Engineer: The target is a carrier domain-containing protein, or possibly one domain of it: MTERDTALPAIDPALRERMVEGICALLPHVLKREVTGATADTTLMEALGMSSTSGLELILELEERLDLEISVEELGRDDFGTVGTLADYVAGNLLPEA

The starting binder is an antibody Fv: VH: EVQLVESGGGLVQPGGSLRLSCAASGFTISNHQMSWVRQAPGKGPEWVANINSSRGTTHYVDSVKGRFTISRDNAKNSLYLQMNSLRAEDTAVYYCARRNNILIPFGYWGQGTLVTVSS VL: DIQMTQSPSSLSASVGDRVTVTCRASEFIASFLNWYQQKPGKAPKVLIYAASYLQSGVPSRFSGSGSGTDFTLTISSLQPEDFATYYCQQNFGFVWTFGQGTKLEIK

In silico complex, binder last:
């Protein structure tokens, strides 16, 4: 009970999978170049050269297209690790309902 | 149970105005993204506008920008669509819709209210 | 805006038939595609979300597939209550759009 009280609920696998797909689909748009073969394990900064500016642009693009309200108050450098870790952040940091 | 009941439709002349209402029950309207979706006779649905739950940010399809305003009244648990400068192409059944979750933007629908714009 | 084109616009089928409806997006939408059923005089009802996930309470004879730009709704064995109009809808663009519909009629 105590550990569950301090941890976020498990992310819906369907939501996470769609966030991974959404992030991958937006990478070419945000990075202004072709991006092939991106997966959840693809490193955003190392493999793709994503800056913190383009990372925030990606989040804003997700918000606008999917009509999400994403809290950025706890967004940190580690959340831009891989496509998968960013998807986890987005899915876990939606404002209430959305 | 979630219910959405639209009202305020009717016959109006081009250039006129109408205010549509949607009374929500079974949930708190301010906790959910809400939309208006319209369907012209014999056509597919067309999303018109939405309002986000937390920030209250609004979005509109281009054809209604500047003419329509979506709003909500949390005390009355109601959603509104103020429609000004109405045109014949605005003729449709107007539905109030609630998002189920981020993957399902139009999960709950009312039964609709008919707006007819004609001379 | 992302245009959604459905095919066919209408079809006739008999109870027990396998029916396939397609939907094509004008731009890449990943799997952000939903399918709706609408009966005359009623609001649309969601059947499939995220291209392939069955909404709660929807019979398992309905299935969805596809990603990217090409999507398919399949009814494996048509029942009398399935005669309706079916719409696809994308929620990946800045403006969310529906297809023009596929009307499924009894033969």
């Amino acid at each position: 009970m105590t550990e569950r009280d301090t941890a976020l609920p498990a992310i819906d696998p369907a939501l996470r999978e769609r966030m991974v797909e959404g992030i991958c689909a937006l990478l070419p748009h945000v990075l202004k170049r072709e991006v092939t073969g991106a997966t959840a394990d693809t490193t955003l900064m190392e493999a793709l050269g994503m800056s913190s500016t383009s990372g925030l642009e990606l989040i804003l693009e997700l918000e606008e297209r999917l009509d999400l309200e994403i809290s950025v108050e706890e967004l940190g450098r580690d959340d831009f690790g891989t496509v998968g870790t960013l998807a986890d952040y987005v899915a876990g940091n939606l404002l209430p309902e959305a | 149970e979630v219910q959405l009941v639209e009202s305020g439709g009717g016959l109006v002349q081009p250039g006129g105005s109408l205010r549509l209402s949607c009374a929500a029950s079974g949930f708190t309207i301010s906790n959910h993204q809400m939309s208006w979706v319209r369907q012209a006779p014999g056509k597919g649905p067309e999303w018109v506008a939405n309002i986000n739950s937390s920030r209250g940010t609004t979005h509109y399809v281009d054809s209604v920008k500047g003419r329509f305003t979506i709003s909500r009244d949390n005390a009355k648990n109601s959603l509104y669509l103020q429609m000004n400068s109405l045109r014949a192409e605005d003729t449709a059944v107007y539905y109030c819709a609630r998002r189920n979750n981020i993957l399902i933007p139009f999960g709950y629908w009312g039964q609709g209210t008919l707006v007819t714009v004609s001379s | 805006d992302i245009q959604m084109t459905q095919s066919p616009s209408s079809l006739s089928a008999s109870v027990g038939d396998r029916v396939t409806v397609t939907c094509r997006a004008s731009e890449f939408i990943a799997s952000f595609l939903n399918w709706y059923q609408q009966k005359p005089g009623k609001a649309p009802k969601v059947l499939i979300y995220a291209a392939s996930y069955l909404q709660s309470g929807v019979p398992s004879r309905f299935s969805g597939s596809g990603s990217g730009t090409d999507f398919t709704l399949t009814i494996s064995s048509l029942q009398p209550e399935d005669f309706a109009t079916y719409y696809c809808q994308q929620n990946f663009g800045f403006v969310w759009t529906f297809g023009q519909g596929t009307k499924l009629e009894i033969k």

Where do they meet?

Analyst: The heavy chain (HC) mostly faces acidic target loops around D67, E69 and E97, and reaches a hydrophobic patch at L15 and L68. The light chain (LC) covers helical surfaces spanning A14 to L26 and E61 to L66. Every structure and outcome here is computed from a structural model, so the effects are plausible but unmeasured.

Binder residues carry HC or LC, and all others belong to the target. Numbering runs sequentially along each chain. Each trial is compared with the template, the best design so far.

Engineer: What happens with F to D at position 92 of the LC, in CDR-L3?

Analyst: Predicted affinity decreases sharply. LC F92 rests against target G22, A25 and L26, while its backbone hydrogen-bonds to R65. The variant has no reliable pose, but a short, charged aspartate is probably a poor cover for that nonpolar helix face.

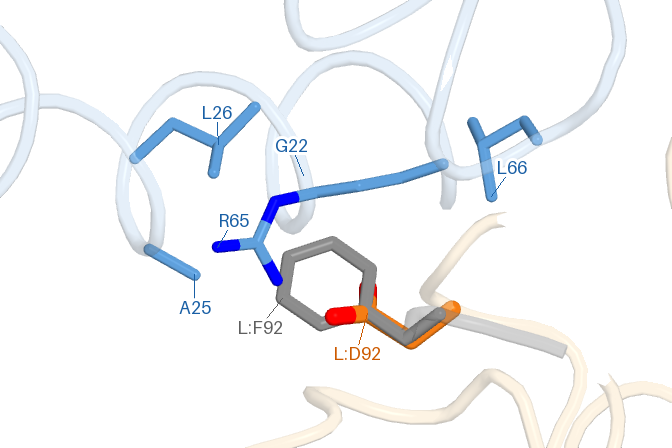
F to D at LC position 92 is overlaid on the template pose near target G22, A25, L26 and R65, with the old side chain gray, the new one orange and target residues blue. These views use one predicted model apiece and draw its polar contacts as dashes; only those that persist from model to model count as bonds in the text.

Engineer: And A to I at LC position 50, in CDR-L2?

Analyst: That variant is predicted to bind much more weakly. The methyl group of LC A50 lies against target R18. There may be no room for a branched isoleucine, though the modelled complex is too uncertain to show a clash.

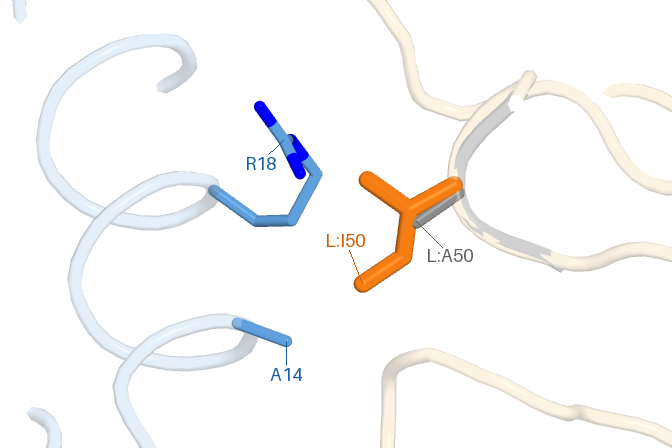
A to I at LC position 50 is overlaid on the template pose beside target A14 and R18.

Engineer: How does G to Y at LC position 93, in CDR-L3, fare?

Analyst: Predicted affinity decreases. Glycine only grazes target R65, whereas tyrosine packs against it. LC F94 also gains contacts with R65 and D67, and HC I102 with M19. However, HC S53 loses its hydrogen bonds to E69, and HC Q33 its backbone bond to E97. The added packing seems not to repay those polar losses.

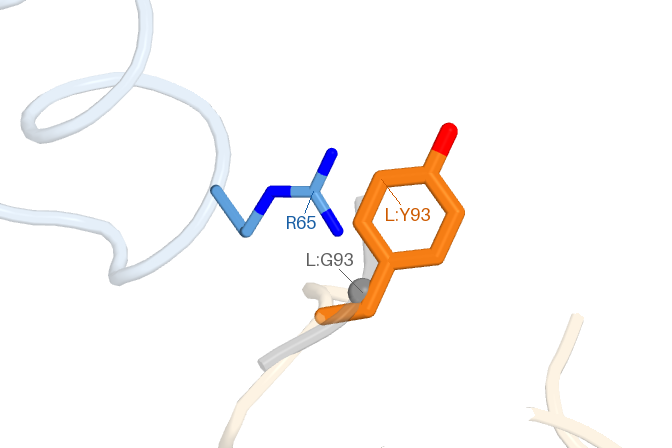
G to Y at LC position 93 is shown with target R65.

Engineer: What about S to E at LC position 31, in CDR-L1?

Analyst: It is predicted to bind far more weakly. LC S31 touches target R18 and hydrogen-bonds to E21 through both backbone and side chain. The variant cannot be placed with confidence. Glutamate may be too long here, and it would bring a negative charge toward E21.

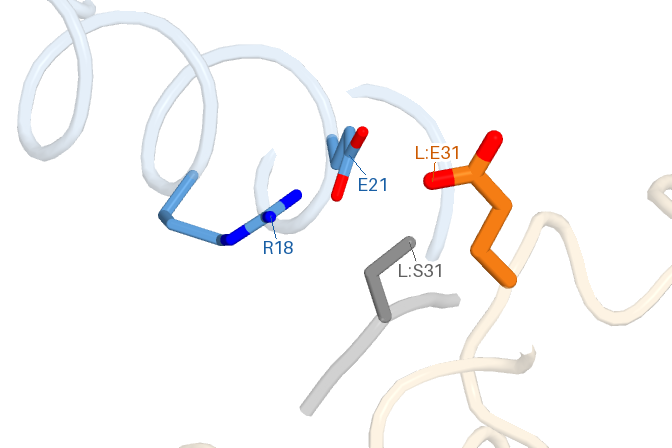
S to E at LC position 31 is shown with target R18 and E21.

Engineer: And S to Y at that same LC position 31?

Analyst: Predicted affinity again decreases greatly, with no dependable pose. Tyrosine is neutral, so charge cannot explain both results. Both replacements are larger than serine, which suggests that a small hydrogen-bonding residue suits the space beside target R18 and E21.

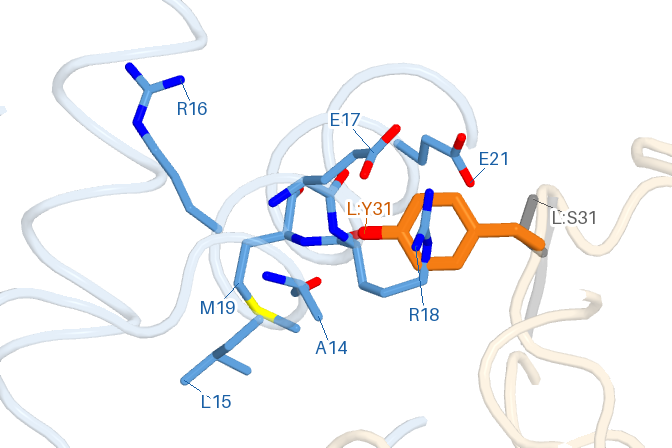
S to Y at LC position 31 is overlaid on the template pose near target residues including E17, R18 and E21.

Engineer: What does I to L at HC position 102, in CDR-H3, do?

Analyst: It causes a large decrease in predicted affinity. HC I102 sits against target L15 and L68. Leucine is similarly hydrophobic but branches differently, so shape may matter. With no trustworthy pose, the contacts do not explain so large an effect.

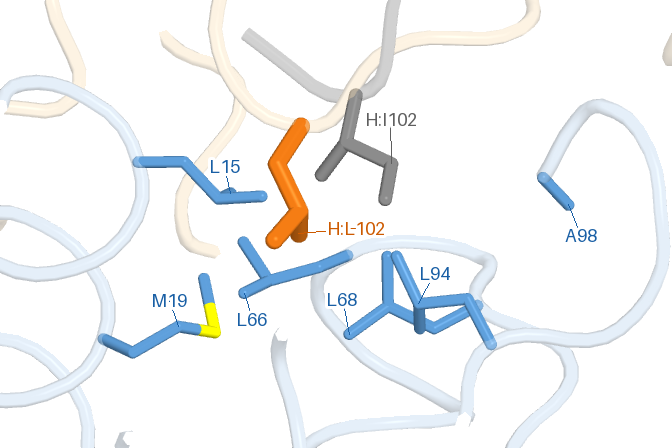
I to L at HC position 102 is overlaid on the template pose near target L15, M19, L68 and L94.

Engineer: How about N to D at HC position 52, in CDR-H2?

Analyst: The design is predicted to bind much more weakly. HC N52 hydrogen-bonds to target D67 and lies against E69. The new arrangement is uncertain, but aspartate lacks the amide's hydrogen-bond donor and would probably be repelled by those carboxylates.

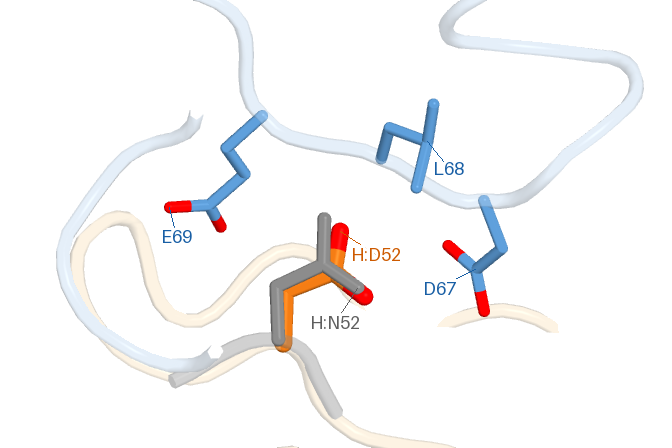
N to D at HC position 52 is shown with target D67, L68 and E69.

Engineer: What comes of Q to K at HC position 33, in CDR-H1?

Analyst: Predicted affinity decreases steeply. HC Q33 packs against target D67 and hydrogen-bonds to it, while its backbone bonds to E97. Lysine complements their charge, yet yields no convincing pose. The amide's geometry may count for more than a positive charge here.

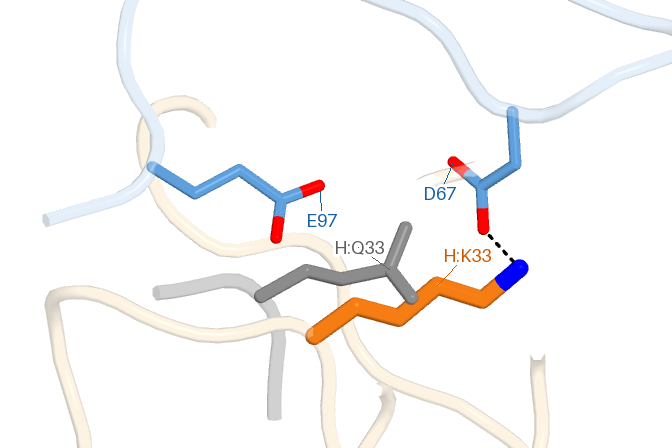
Q to K at HC position 33 is shown with target D67 and E97.

Engineer: And W to R at LC position 96, in CDR-L3?

Analyst: This one is predicted to bind more weakly, so the starting design remains the template. LC W96 hydrogen-bonds to the backbone of target R65 and packs against L66 and D67. Arginine bonds to the L66 backbone instead and loses that packing, which is a likely cost. Farther away, HC N52 and HC S53 lose contacts with E69, as does HC Q33 with E97.

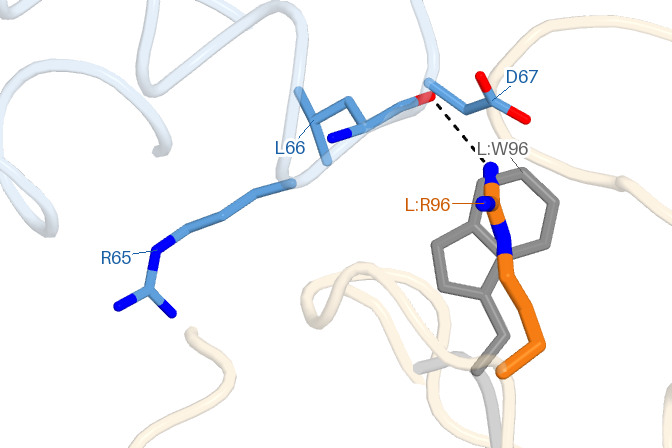
W to R at LC position 96 is shown with target R65, L66 and D67.

Engineer: What about S to A at HC position 54, in CDR-H2?

Analyst: Predicted affinity increases, and this variant becomes the template. Alanine keeps serine's backbone hydrogen bond to target E69 and its packing against L95, so the contacts do not explain the gain. Possibly a methyl group suits the neighboring leucine better than a hydroxyl, which is costly to remove from water.

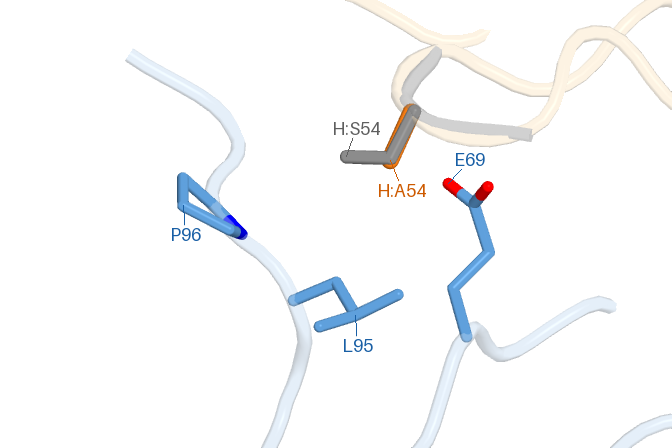
S to A at HC position 54 is shown with target E69, L95 and P96.

Engineer: How does N to D at LC position 91, in CDR-L3, compare with that template?

Analyst: It is predicted to bind far more weakly. LC N91 only brushes target R65 and L66, and the variant has no reliable placement, so the contacts say little. A negative charge may be poorly tolerated in this part of the interface.

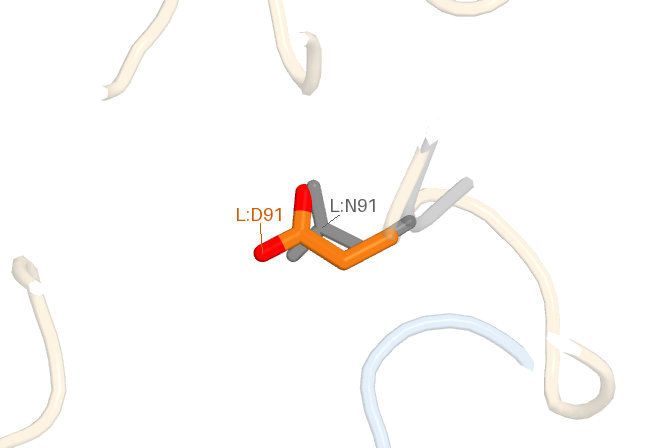
N to D at LC position 91 is overlaid on the template pose, with no target residue near enough to draw.

Engineer: And F to I at LC position 28, in CDR-L1?

Analyst: The variant is predicted to bind more tightly, and the substitution joins HC A54 in the template. Phenylalanine packs against target A25, which isoleucine hardly reaches. Nearby, LC A30 picks up packing against E21, while LC S31 loses its backbone bond to it. The smaller residue may let the loop settle differently, but these changes give no clear cause.

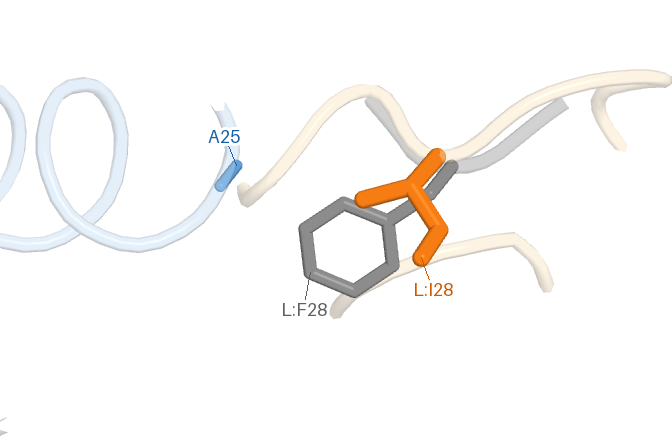
F to I at LC position 28 is shown with target A25.

Engineer: What does N to D at LC position 91 do on this updated template?

Analyst: Predicted affinity decreases sharply here too. This time there is a pose: where asparagine skims target R65 and L66, aspartate forms a salt bridge with R18. But R18 now lies close to the similarly charged HC R99. HC Q33 also trades its hydrogen bond to D67 for packing, and HC N52 and HC R55 lose packing against E69 and L95, respectively. These disturbances plausibly outweigh the salt bridge.

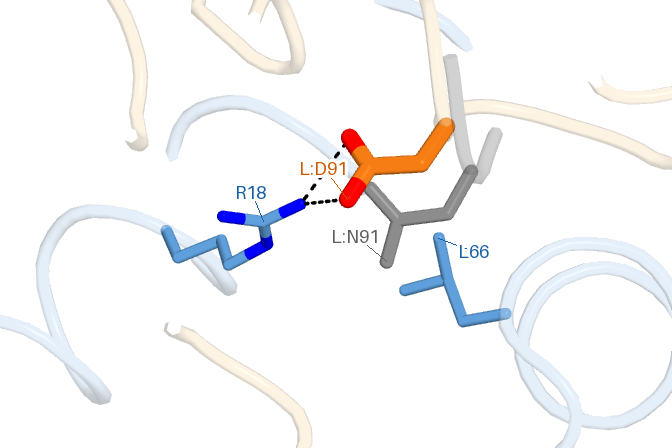
N to D at LC position 91 is shown with target R18 and L66.

Engineer: How about Y to K at LC position 53, in CDR-L2?

Analyst: It is predicted to bind much more weakly. In the template, LC Y53 lies against target A14 and R18 and hydrogen-bonds to E17. Lysine's contacts are uncertain. It could pair with E17, but it lacks the flat ring and may be repelled by R18.

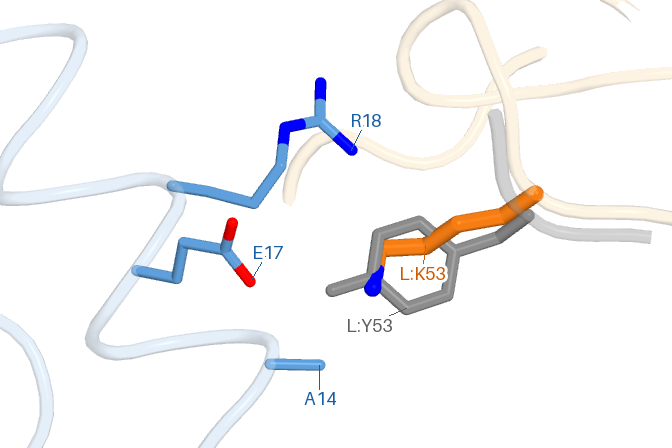
Y to K at LC position 53 is shown with target A14, E17 and R18.

Engineer: What happens with N to S at HC position 31, in CDR-H1?

Analyst: Predicted affinity is essentially unchanged, and the template keeps asparagine. HC N31 makes only glancing contact with target E97 and A98, while serine hydrogen-bonds to the E97 backbone. A bond so near the end of the target chain may offer little over a bond to water.

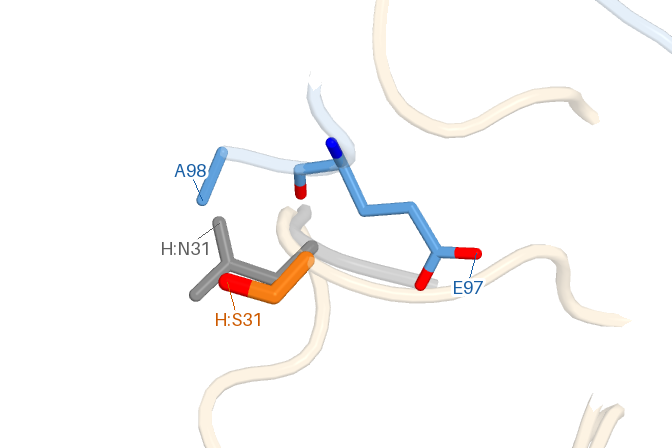
N to S at HC position 31 is shown with target E97 and A98.

Engineer: Back in CDR-L3, what about W to G at LC position 96?

Analyst: Predicted affinity decreases greatly, and no clear pose emerges. Glycine has no side chain to cover target L66 and D67 or bond to the R65 backbone. It probably leaves a gap and loosens the loop.

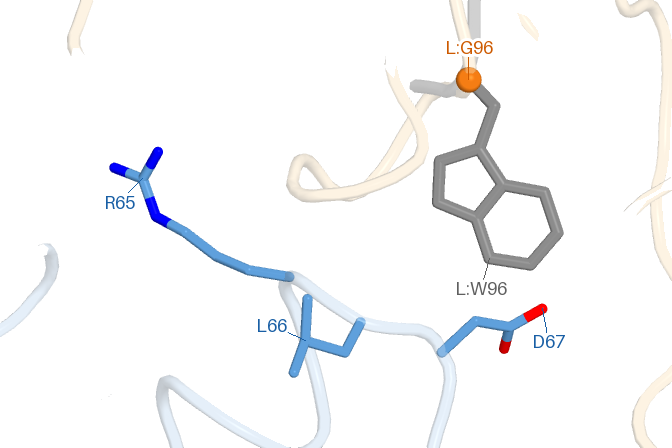
W to G at LC position 96 is shown with target R65, L66 and D67.

Engineer: And W to E at LC position 96?

Analyst: That is also predicted to bind far more weakly, without a dependable pose. Glutamate cannot donate tryptophan's hydrogen bond and would put a negative charge near target D67. All the replacements tried here lose the ring. Arginine may suffer least because it still donates a bond to the target backbone.

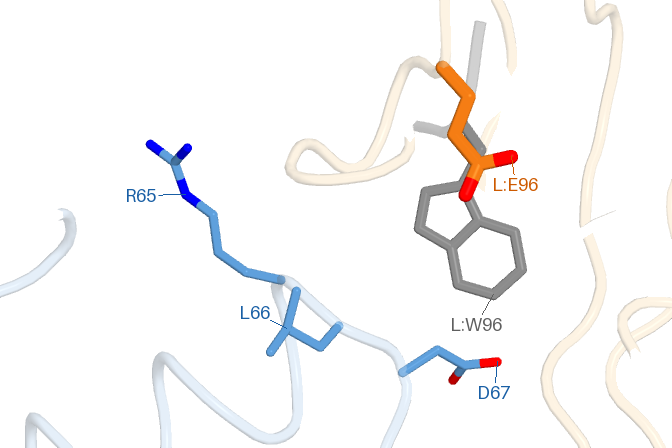
W to E at LC position 96 is shown with target R65, L66 and D67.

Engineer: What does I to Y at HC position 102, in CDR-H3, do?

Analyst: Predicted affinity increases, and tyrosine enters the template. It keeps the packing that isoleucine now makes with target L15, L68 and L94, extends it to E97, and hydrogen-bonds to the backbones of L95 and E97. HC Q33 also recovers its backbone bond to E97. Tyrosine appears to cover the hydrophobic patch while engaging its polar rim, a combination neither isoleucine nor leucine can offer.

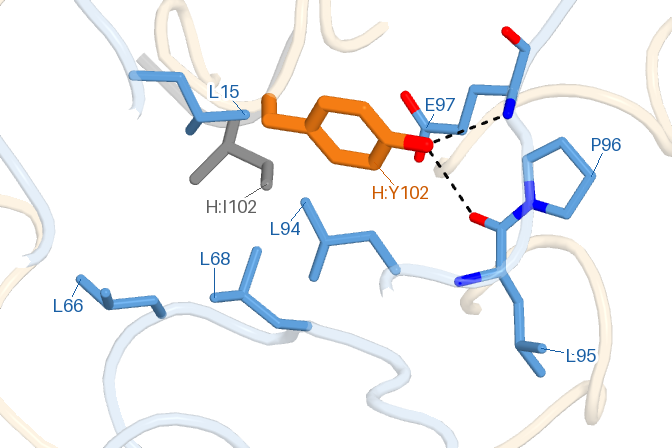
I to Y at HC position 102 is shown with target L15, L68, L94, L95 and E97.

Engineer: Which design comes out best overall?

Analyst: The one combining S to A at HC position 54, F to I at LC position 28 and I to Y at HC position 102. It has a confidently modelled interface and is predicted to bind far more tightly than the starting design.

Its sequence is: VH: EVQLVESGGGLVQPGGSLRLSCAASGFTISNHQMSWVRQAPGKGPEWVANINSARGTTHYVDSVKGRFTISRDNAKNSLYLQMNSLRAEDTAVYYCARRNNYLIPFGYWGQGTLVTVSS VL: DIQMTQSPSSLSASVGDRVTVTCRASEIIASFLNWYQQKPGKAPKVLIYAASYLQSGVPSRFSGSGSGTDFTLTISSLQPEDFATYYCQQNFGFVWTFGQGTKLEIK

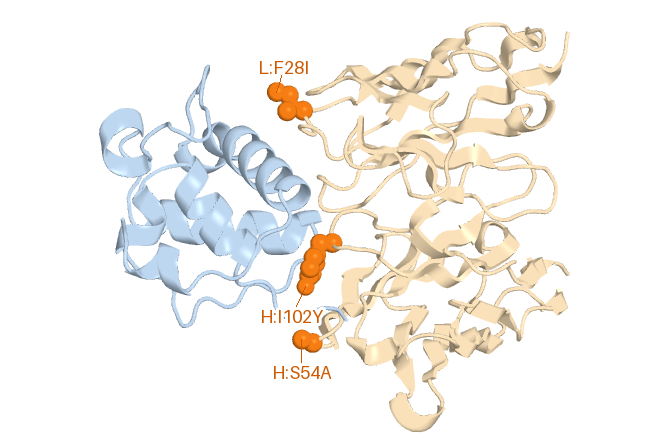
The whole final complex shows the target in pale blue and the binder in pale orange, with side chains that differ from the start as orange spheres.

Engineer: So what does this target want from a binder?

Analyst: Along the acidic loops, the predictions favor neutral amides at HC Q33 and HC N52, with a small nonpolar HC A54 beside target L95. HC R55 and HC R99 form salt bridges with target E63 and E97, respectively, though no trial tests them.

The predictions also favor aromatics that both pack and hydrogen-bond: HC Y102 over target L15, L68 and L94, LC W96 at R65 to D67, LC F92 at G22, A25 and L26, and LC Y53 at A14 and E17. Near target R18 and E21, they prefer the small LC A50 and LC S31, and at LC position 28, isoleucine over phenylalanine.

They argue against bulk at LC positions 31, 50 and 93, lysine at HC position 33 or LC position 53, and leucine at HC position 102. Every acidic substitution tried, at HC position 52 and LC positions 31, 91, 92 and 96, sharply decreases predicted affinity, even when it adds a salt bridge.